# Engineering a nanobody against the RPN3 PCI domain

The target is the PCI domain of the 26S proteasome regulatory subunit RPN3 from Saccharomyces cerevisiae.

Target sequence: ARYFFYLSKINAIQLDYSTANEYIIAAIRKAPHNSKSLGFLQQSNKLHCCIQLLMGDIPELSFFHQSNMQKSLLPYYHLTKAVKLGDLKKFTSTITKYKQLLLKDDTYQLCVRLRSNVIKTGIRIISLTYKKISLRDICLKLNLDSEQTVEYMVSRAIRDGVIEAKINHEDGFIETTELLN

Starting nanobody, numbered sequentially along the chain: QVQLVESGGGMVQPGGSLRLSCAASGFTLYDYELSWVRRAPGKGPEWVSTIIIKYNYTSYADSVKGRFTISRDNAKNTLYLQMNSLKPEDTALYYCTAEPIFRSWSPDEPDEYWGQGTQVTVSS

Computed backbone of the complex, before any changes:
Amino acid sequence: ARYFFYLSKINAIQLDYSTANEYIIAAIRKAPHNSKSLGFLQQSNKLHCCIQLLMGDIPELSFFHQSNMQKSLLPYYHLTKAVKLGDLKKFTSTITKYKQLLLKDDTYQLCVRLRSNVIKTGIRIISLTYKKISLRDICLKLNLDSEQTVEYMVSRAIRDGVIEAKINHEDGFIETTELLN
Amino acid sequence: QVQLVESGGGMVQPGGSLRLSCAASGFTLYDYELSWVRRAPGKGPEWVSTIIIKYNYTSYADSVKGRFTISRDNAKNTLYLQMNSLKPEDTALYYCTAEPIFRSWSPDEPDEYWGQGTQVTVSS
Repeated sequence: ARYFFYLSKINAIQLDYSTANEYIIAAIRKAPHNSKSLGFLQQSNKLHCCIQLLMGDIPELSFFHQSNMQKSLLPYYHLTKAVKLGDLKKFTSTITKYKQLLLKDDTYQLCVRLRSNVIKTGIRIISLTYKKISLRDICLKLNLDSEQTVEYMVSRAIRDGVIEAKINHEDGFIETTELLN
Repeated sequence: QVQLVESGGGMVQPGGSLRLSCAASGFTLYDYELSWVRRAPGKGPEWVSTIIIKYNYTSYADSVKGRFTISRDNAKNTLYLQMNSLKPEDTALYYCTAEPIFRSWSPDEPDEYWGQGTQVTVSS
């Protein structure tokens, strides 16, 4: 079980989340489900949550209500909520509030990676809500530092197919692309 | 209705102590994540401390660790922040906040509830 846990972590660090997911599922399946392995199962579920979120998946609420897991998974529940809602304020506050626990869990660096997932979700929600919106308004809604950061993140979202929009760089707004036909 | 009312702020000299109170009504402290947040002049909000009674969990910002202690009195439904060794940098408006543990992912309700704040001024 520990062998698969470490393989999962290595692959997640190396950005191979699909392989990391296979290994963490195997680690959880092979672990005994008794009181002696509770700590390992808690640690494995923490890593599993991180991997699912990084893959773009949202764990169900029932995952967080598992027997003997509610306390240990609480920081990861808040991270999941932030990613699901695209709420960068919630994300940042959660990282700050639980930093010591995330460092102790050895998941801090993986959790910090989720910032880009939060921003992408926030951009997608905005694109579904507005036909046209200024980069400044996006900054305010997502609590980002600069319009340049917003412009970069929106450009990446367009490139990656997260949203269908055009950036008007001169006037500082985005406009969703109309379907032709 | 949920209400949070802070009190206990005031003026104090550097090195002094204050104890802030946050009286809660409309809910029991046990089922909520409870936090202190402060806003210094000209700055955005800064998280200070969190307590989760149900899970016996407390945490502190690095800037206050060892000097501030979060606590509660369940009988009075009141949250406290004991602030020792106060510095001019601790000058701020202090708020208490409450967020339900594991509530629905609904956009219809606020993510957290806030009090009106209580002013703490540490004069040099």

Every structure and every effect on binding described here is a computational judgment, not a measurement.

## The CDR2 and CDR3 residues around target Leu74

Tyr55Phe + Asn56Asp in the binder, when compared with the starting design, produces about equivalent predicted binding. Binder Tyr55, in CDR2, lies against target Gln70, Lys71 and Leu74. Phenylalanine keeps this packing but loses the hydrogen bond to Gln70, suggesting that the hydroxyl is dispensable. Binder position 56 makes no lasting contact in either form. The starting design remains the running best.

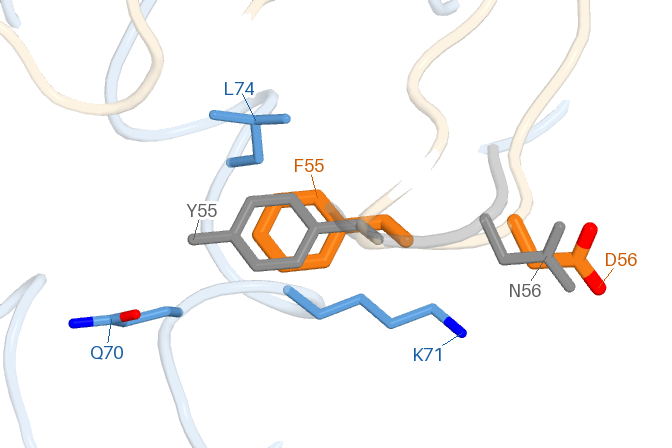
Tyr55Phe + Asn56Asp near target Gln70, Lys71 and Leu74, with old side chains gray, new ones orange and target residues blue. Throughout, dashed lines are the polar contacts of just the one model drawn; only those that persist from model to model count as bonds in the text.

With Tyr55Trp + Phe102His, the binder is expected to bind less tightly. Its CDR3 residue Phe102 normally rests among target His65, Gln70, Leu74 and Tyr77. The mutant cannot be placed reliably, so crowding by tryptophan and poorer packing by the more polar histidine are only possibilities.

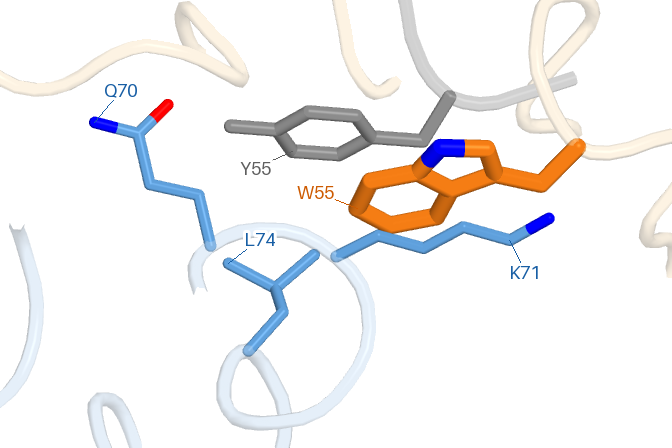
Tyr55Trp beside target Gln70, Lys71 and Leu74.

In the presence of Ser59Trp + Trp105Phe, modelled binding appears diminished. Binder Ser59 had hydrogen-bonded to the backbone of target Lys97, while binder Trp105 covered target Tyr77, Thr80, Lys81 and Lys84. No dependable pose emerges; added bulk in CDR2 or a smaller ring in CDR3 could be responsible.

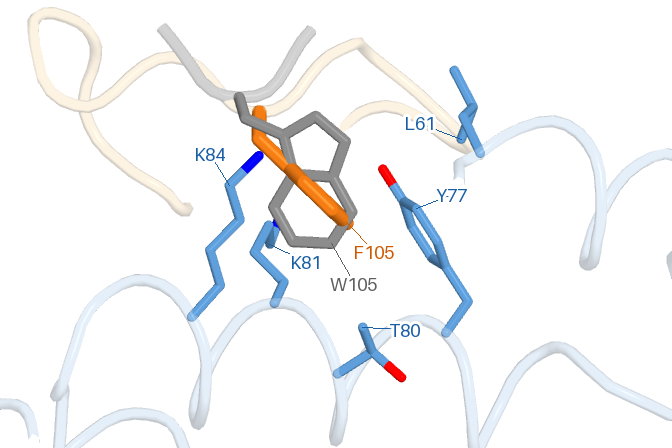
Trp105Phe with target Leu61, Tyr77, Thr80, Lys81 and Lys84.

Due to Tyr55Phe + Ile101Leu, the interaction is predicted to be reinforced. Binder Phe55 again preserves the ring's packing. In CDR3, Ile101 had no stable contact, whereas leucine, branched farther from the backbone, reaches target Leu74. Binder Glu33 and Ser35 also gain polar contacts with target Lys97, whose backbone loses its bonds to binder Tyr57 and Ser59. The first mutant points to leucine as the likelier contributor, without isolating it. Both mutations enter the running best.

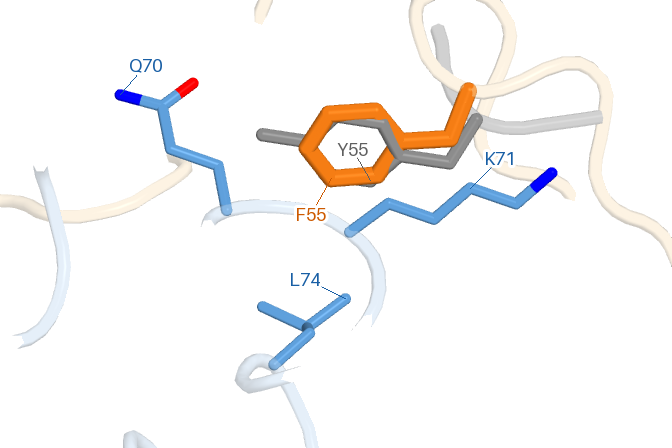
Tyr55Phe against target Gln70, Lys71 and Leu74.

In silico, Phe55Leu + Ser104Ala should raise affinity for the target. Binder Leu55 gives up target Gln70 but still lies against Lys71 and Leu74, and binder Ala104 grazes target Tyr77 where serine had no regular partner. Binder Ile52 and Lys54 now meet target Tyr98 and Lys71, respectively, perhaps because CDR2 settles closer. This mutant becomes the running best.

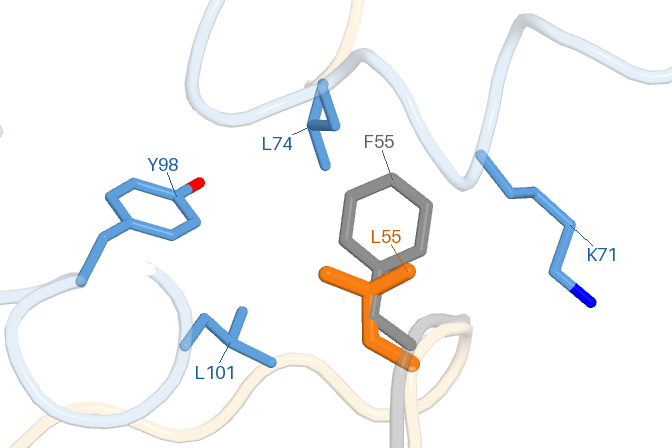
Phe55Leu with target Lys71, Leu74, Tyr98 and Leu101, the old binder overlaid on the new pose.

The Leu55Phe + Asp108Thr mutant looks like a step backward in the prediction. The pose shifts, leaving binder Phe55 on target Gln70 and Lys71 but off Leu74, and the new packing by binder Ile52 and Lys54 disappears. Position 108 in CDR3 has no persistent contact before or after, but could influence the loop, so phenylalanine alone cannot be blamed.

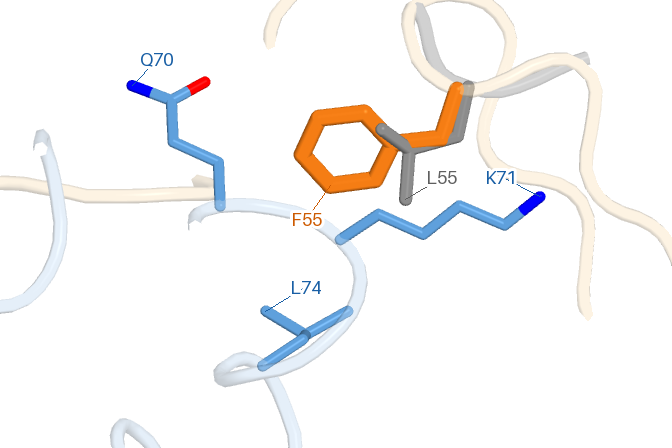
Leu55Phe with target Gln70, Lys71 and Leu74, the old binder overlaid on the new pose.

Leu101Trp + Asp111Met, when compared with the running best, produces far looser predicted binding. Binder Leu101 had touched target Leu74 and made a backbone hydrogen bond to His78, while binder Asp111 sat near the like-charged target Asp87. The mutant has no trustworthy pose. Any relief of repulsion is plausibly outweighed by fitting tryptophan into a leucine-sized space.

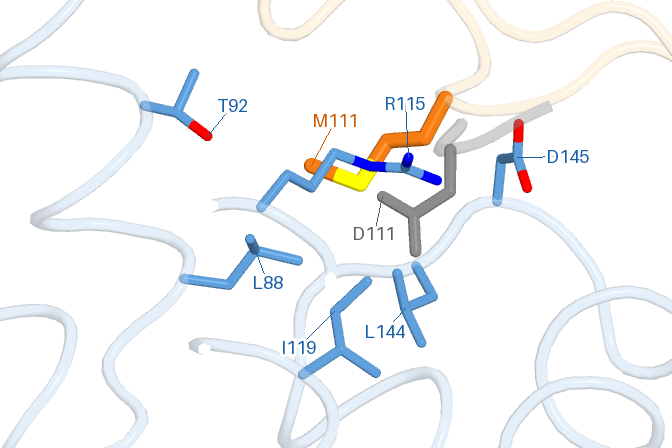
Asp111Met with target Leu88, Thr92, Arg115, Ile119, Leu144 and Asp145, the old binder overlaid on the new pose.

With Leu55Trp + Arg103Phe, the binder is expected to bind much less tightly. Its Trp55 adds contact with target Gln70. Its Arg103 only brushed target Tyr77 and Lys81, whereas phenylalanine spreads across Phe64, His65, Gln70, Leu74 and Tyr77. However, the pose moves, and binder Ile52, Lys54 and Tyr57 each lose packing. Local gains may come at the expense of the overall fit.

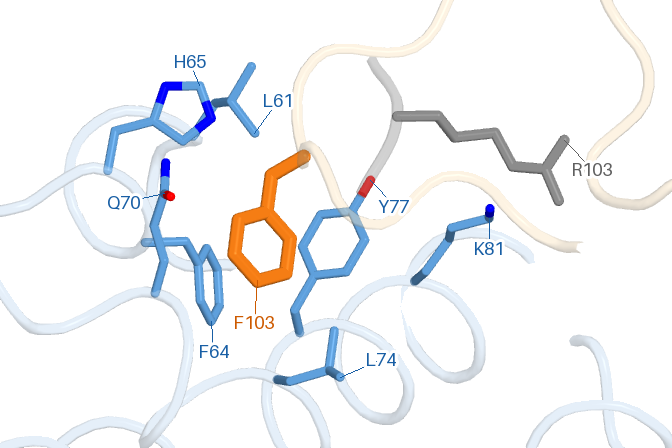
Arg103Phe among target Leu61, Phe64, His65, Gln70, Leu74, Tyr77 and Lys81.

In the presence of Leu55Tyr + Leu101Ile, computed binding appears greatly diminished. Both mutations restore starting residues. Binder Tyr55 still meets target Lys71 and Leu74, but binder Ile101 hardly reaches Leu74. This is consistent with a preference for leucine at 101, although the modest contact changes do not explain so large a drop.

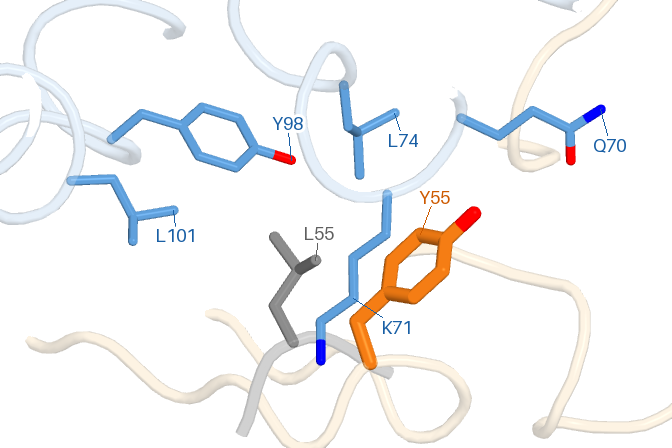
Leu55Tyr with target Gln70, Lys71, Leu74, Tyr98 and Leu101.

## The polar contacts at target Lys90 and Lys97

Due to Leu55Arg + Glu99Trp, the predicted interaction is severely undermined. Binder Glu99, in CDR3, had formed a salt bridge with target Lys90, which tryptophan cannot replace. Arginine also puts a positive charge where binder Leu55 lay against target Lys71. Either could hurt, but the mutant's placement is too uncertain to tell.

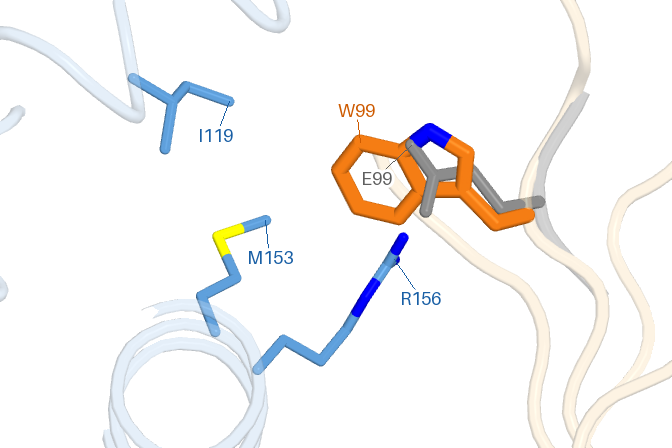
Glu99Trp with target Ile119, Met153 and Arg156, the old binder overlaid on the new pose.

In silico, Ser59Gln + Phe102His should sharply lower affinity. Binder Ser59 had bonded to the backbone of target Lys97, and binder Phe102 had nestled against target Gln70, Leu74 and Tyr77. No convincing pose remains. Histidine at 102 has now accompanied this result twice, hinting that the site prefers a nonpolar ring, though the longer glutamine may contribute.

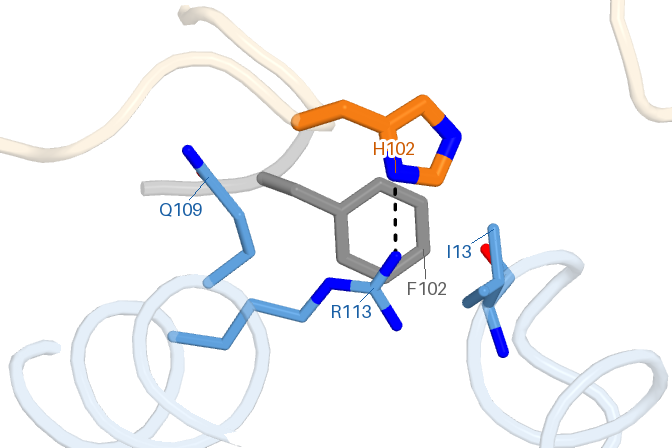
Phe102His with target Ile13, Gln109 and Arg113, the old binder overlaid on the new pose.

The Glu33Gln + Tyr57Gln + Trp105Leu mutant looks like a wash in predicted binding. Binder Glu33, in CDR1, and Tyr57 had both engaged target Lys97 and Tyr98, and neither glutamine holds a contact. Binder residue 105 moves from target Leu61 to Ile95 and Val112. Because this is a different pose, the tie does not show that the original contacts are dispensable. The running best stays.

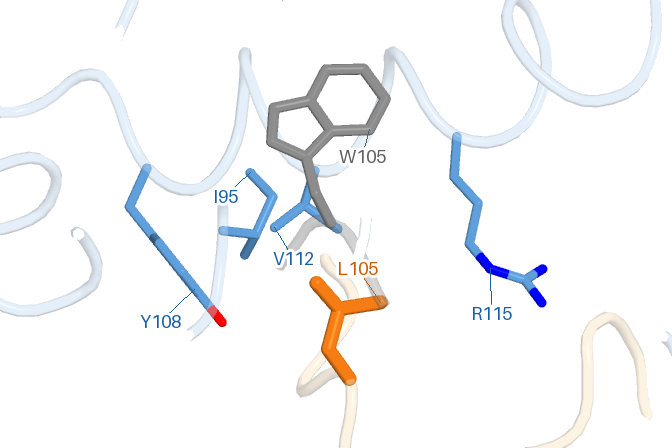
Trp105Leu with target Ile95, Tyr108, Val112 and Arg115, the old binder overlaid on the new pose.

## The CDR3 loop along target Tyr77

Arg103Tyr + Ala104Thr, when compared with the running best, produces looser computed binding. Binder Tyr103 turns arginine's glancing contacts into packing against target Lys81 and a backbone hydrogen bond to Tyr77, while binder Thr104 loses alanine's light touch on Tyr77. These contacts do not account for the decline.

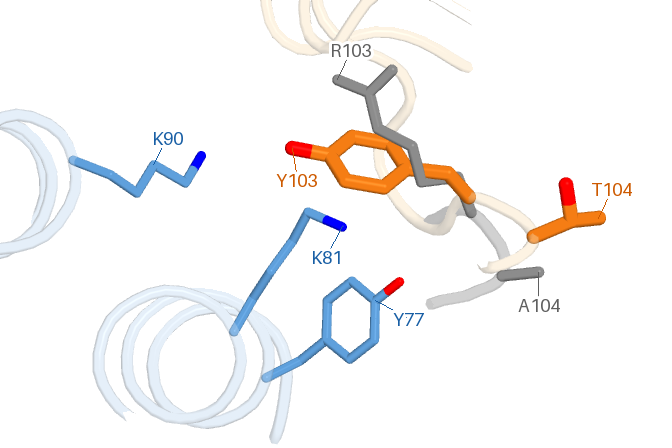
Arg103Tyr + Ala104Thr near target Tyr77, Lys81 and Lys90.

With Leu55Phe + Pro100Glu + Pro107Ser, the binder is expected to bind more tightly. Its Phe55 gains target Gln70 and a backbone hydrogen bond to Lys71, this time keeping Leu74. Binder Pro100 had skimmed target His78 and Pro107 had no regular partner; neither replacement holds a contact. Removing the prolines may let CDR3 reseat, since binder Phe102 now also reaches target Phe64 and His65. The credit cannot be divided, and all three mutations pass into the running best.

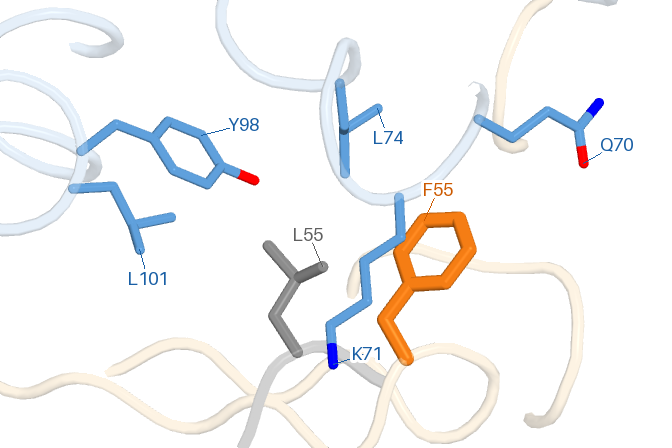
Leu55Phe with target Gln70, Lys71, Leu74, Tyr98 and Leu101.

In the presence of Phe55Trp + Arg103Phe, modelled binding appears strongly diminished. Binder Trp55 keeps the packing but loses the backbone bond to target Lys71, while binder residue 103 retains its own to target Tyr77. Binder Tyr57 comes away from target Tyr98 and Leu101. Every mutant containing Trp55 fares poorly, suggesting that its bulk disturbs CDR2, although it is never tested alone.

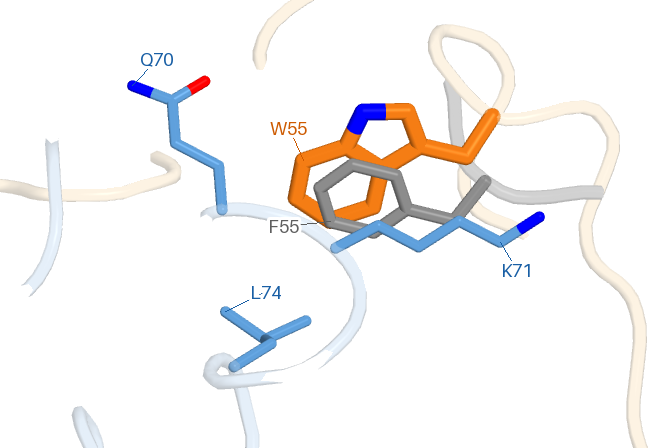
Phe55Trp against target Gln70, Lys71 and Leu74.

After Ala104Ser + Ser106Asp, the predicted interaction is essentially undisturbed. Binder Ala104 lightly touches target Leu61 and Lys81, serine grazes only Leu61, and binder position 106 has no consistent partner either way. These peripheral sites seem to tolerate polar side chains, but the mutations are not carried forward.

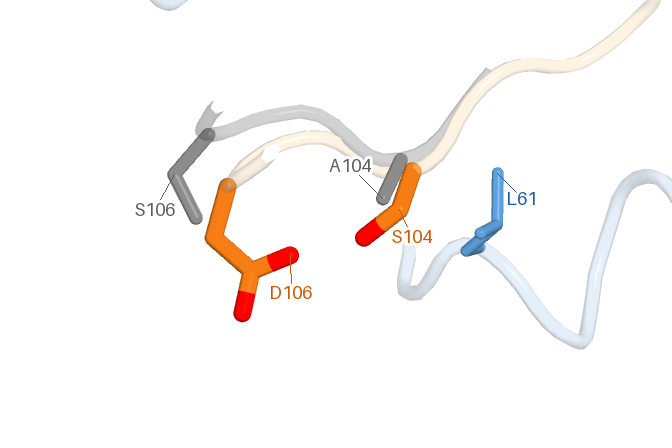
Ala104Ser + Ser106Asp near target Leu61.

## The surface around target His78 and Lys90

In silico, Ile52Met + Glu99Asn should lower affinity substantially. Binder Ile52 had only fringe contact with target Leu74 and Tyr98, whereas binder Glu99 paired with target Lys90. No reliable pose is found. Neutral asparagine cannot form that salt bridge, making lost charge a plausible cause, though methionine may also interfere.

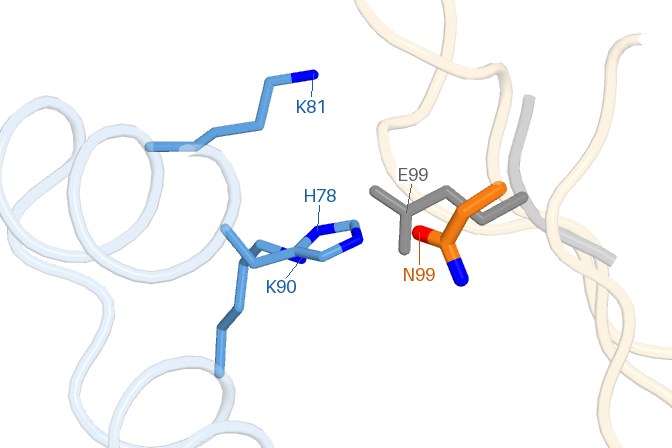
Glu99Asn with target His78, Lys81 and Lys90.

The Leu29Phe + Leu101Ile + Arg103Pro mutant looks like a small step backward in predicted binding. Position 29, in CDR1, makes no sustained contact in either form. Binder Ile101 does reach target Leu74 here, and binder Pro103 keeps the backbone bond to target Tyr77 while adding packing against Tyr77 and His78. Losses elsewhere may offset this: binder Glu33 loses its hydrogen bond to target His78, and binder Phe55 and Phe102 release target Gln70 and Phe64, respectively.

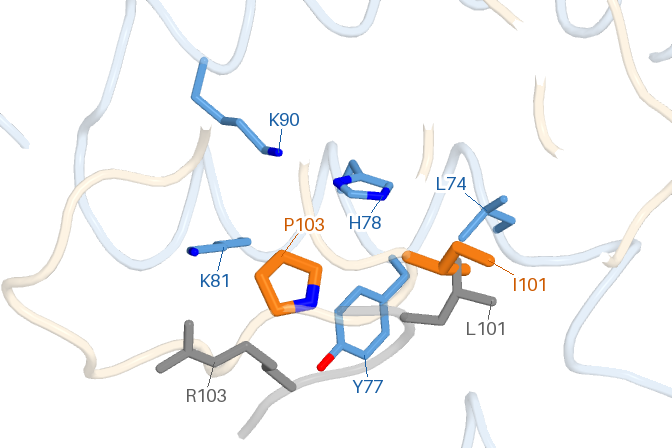
Leu101Ile + Arg103Pro with target Leu74, Tyr77, His78, Lys81 and Lys90.

Glu33Ser + Glu99Tyr, when compared with the running best, produces far looser predicted binding. Binder Glu33 had hydrogen-bonded to target His78 and Tyr98 and paired with Lys97, while binder Glu99 paired with target Lys90. The mutant cannot be positioned with confidence, plausibly because both lysines lose their acidic partners.

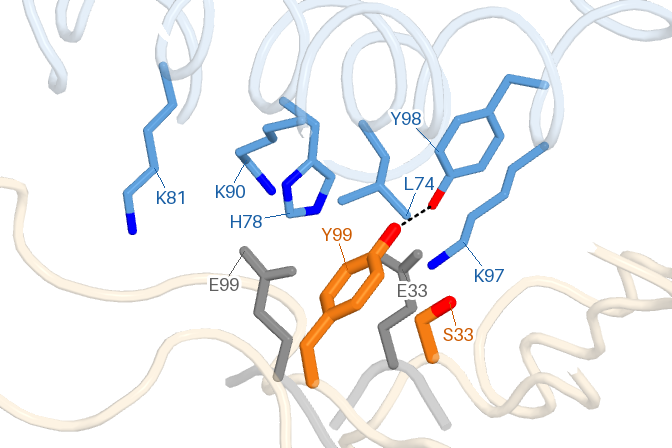
Glu33Ser + Glu99Tyr with target Leu74, His78, Lys81, Lys90, Lys97 and Tyr98.

## The interface as a whole

The best design carries Tyr55Phe + Pro100Glu + Ile101Leu + Ser104Ala + Pro107Ser. It is predicted to bind far better than the starting nanobody, with moderate confidence in the modelled interface.

Final sequence: QVQLVESGGGMVQPGGSLRLSCAASGFTLYDYELSWVRRAPGKGPEWVSTIIIKFNYTSYADSVKGRFTISRDNAKNTLYLQMNSLKPEDTALYYCTAEELFRAWSSDEPDEYWGQGTQVTVSS

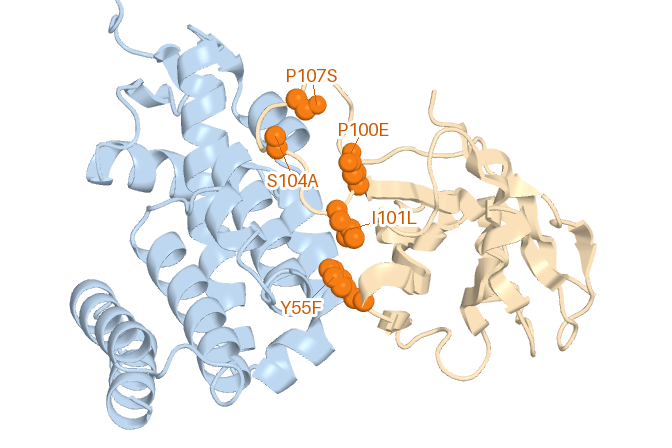
The final complex, with the target pale blue, the binder pale orange and side chains that differ from the start as orange spheres.

The predictions favor a binder that covers target Leu74 and its helical neighbors with well-fitted nonpolar side chains: phenylalanine or leucine at binder position 55, depending on the accompanying mutations, leucine at 101 and phenylalanine at 102. Aromatic residues extend this surface, with binder Trp105 lying along target Tyr77, Thr80, Lys81 and Lys84, binder Tyr57 on target Tyr98 and Leu101, and framework Trp47 on target Thr96 and Lys97.

They also favor acidic partners for the target's lysines in this pose, chiefly binder Glu99 for Lys90 and binder Glu33 for Lys97, with binder Asp111 pairing with Lys81. Binder positions 104 and 106 appear more tolerant, and the prolines at 100 and 107 are not required.

Because the mutations come in groups, each single-residue preference is an inference. With that limit, the predictions argue against tryptophan at binder positions 55 or 101, arginine at 55, histidine at 102, aromatic rings at 103, larger residues at 59 and removal of the negative charge at 99.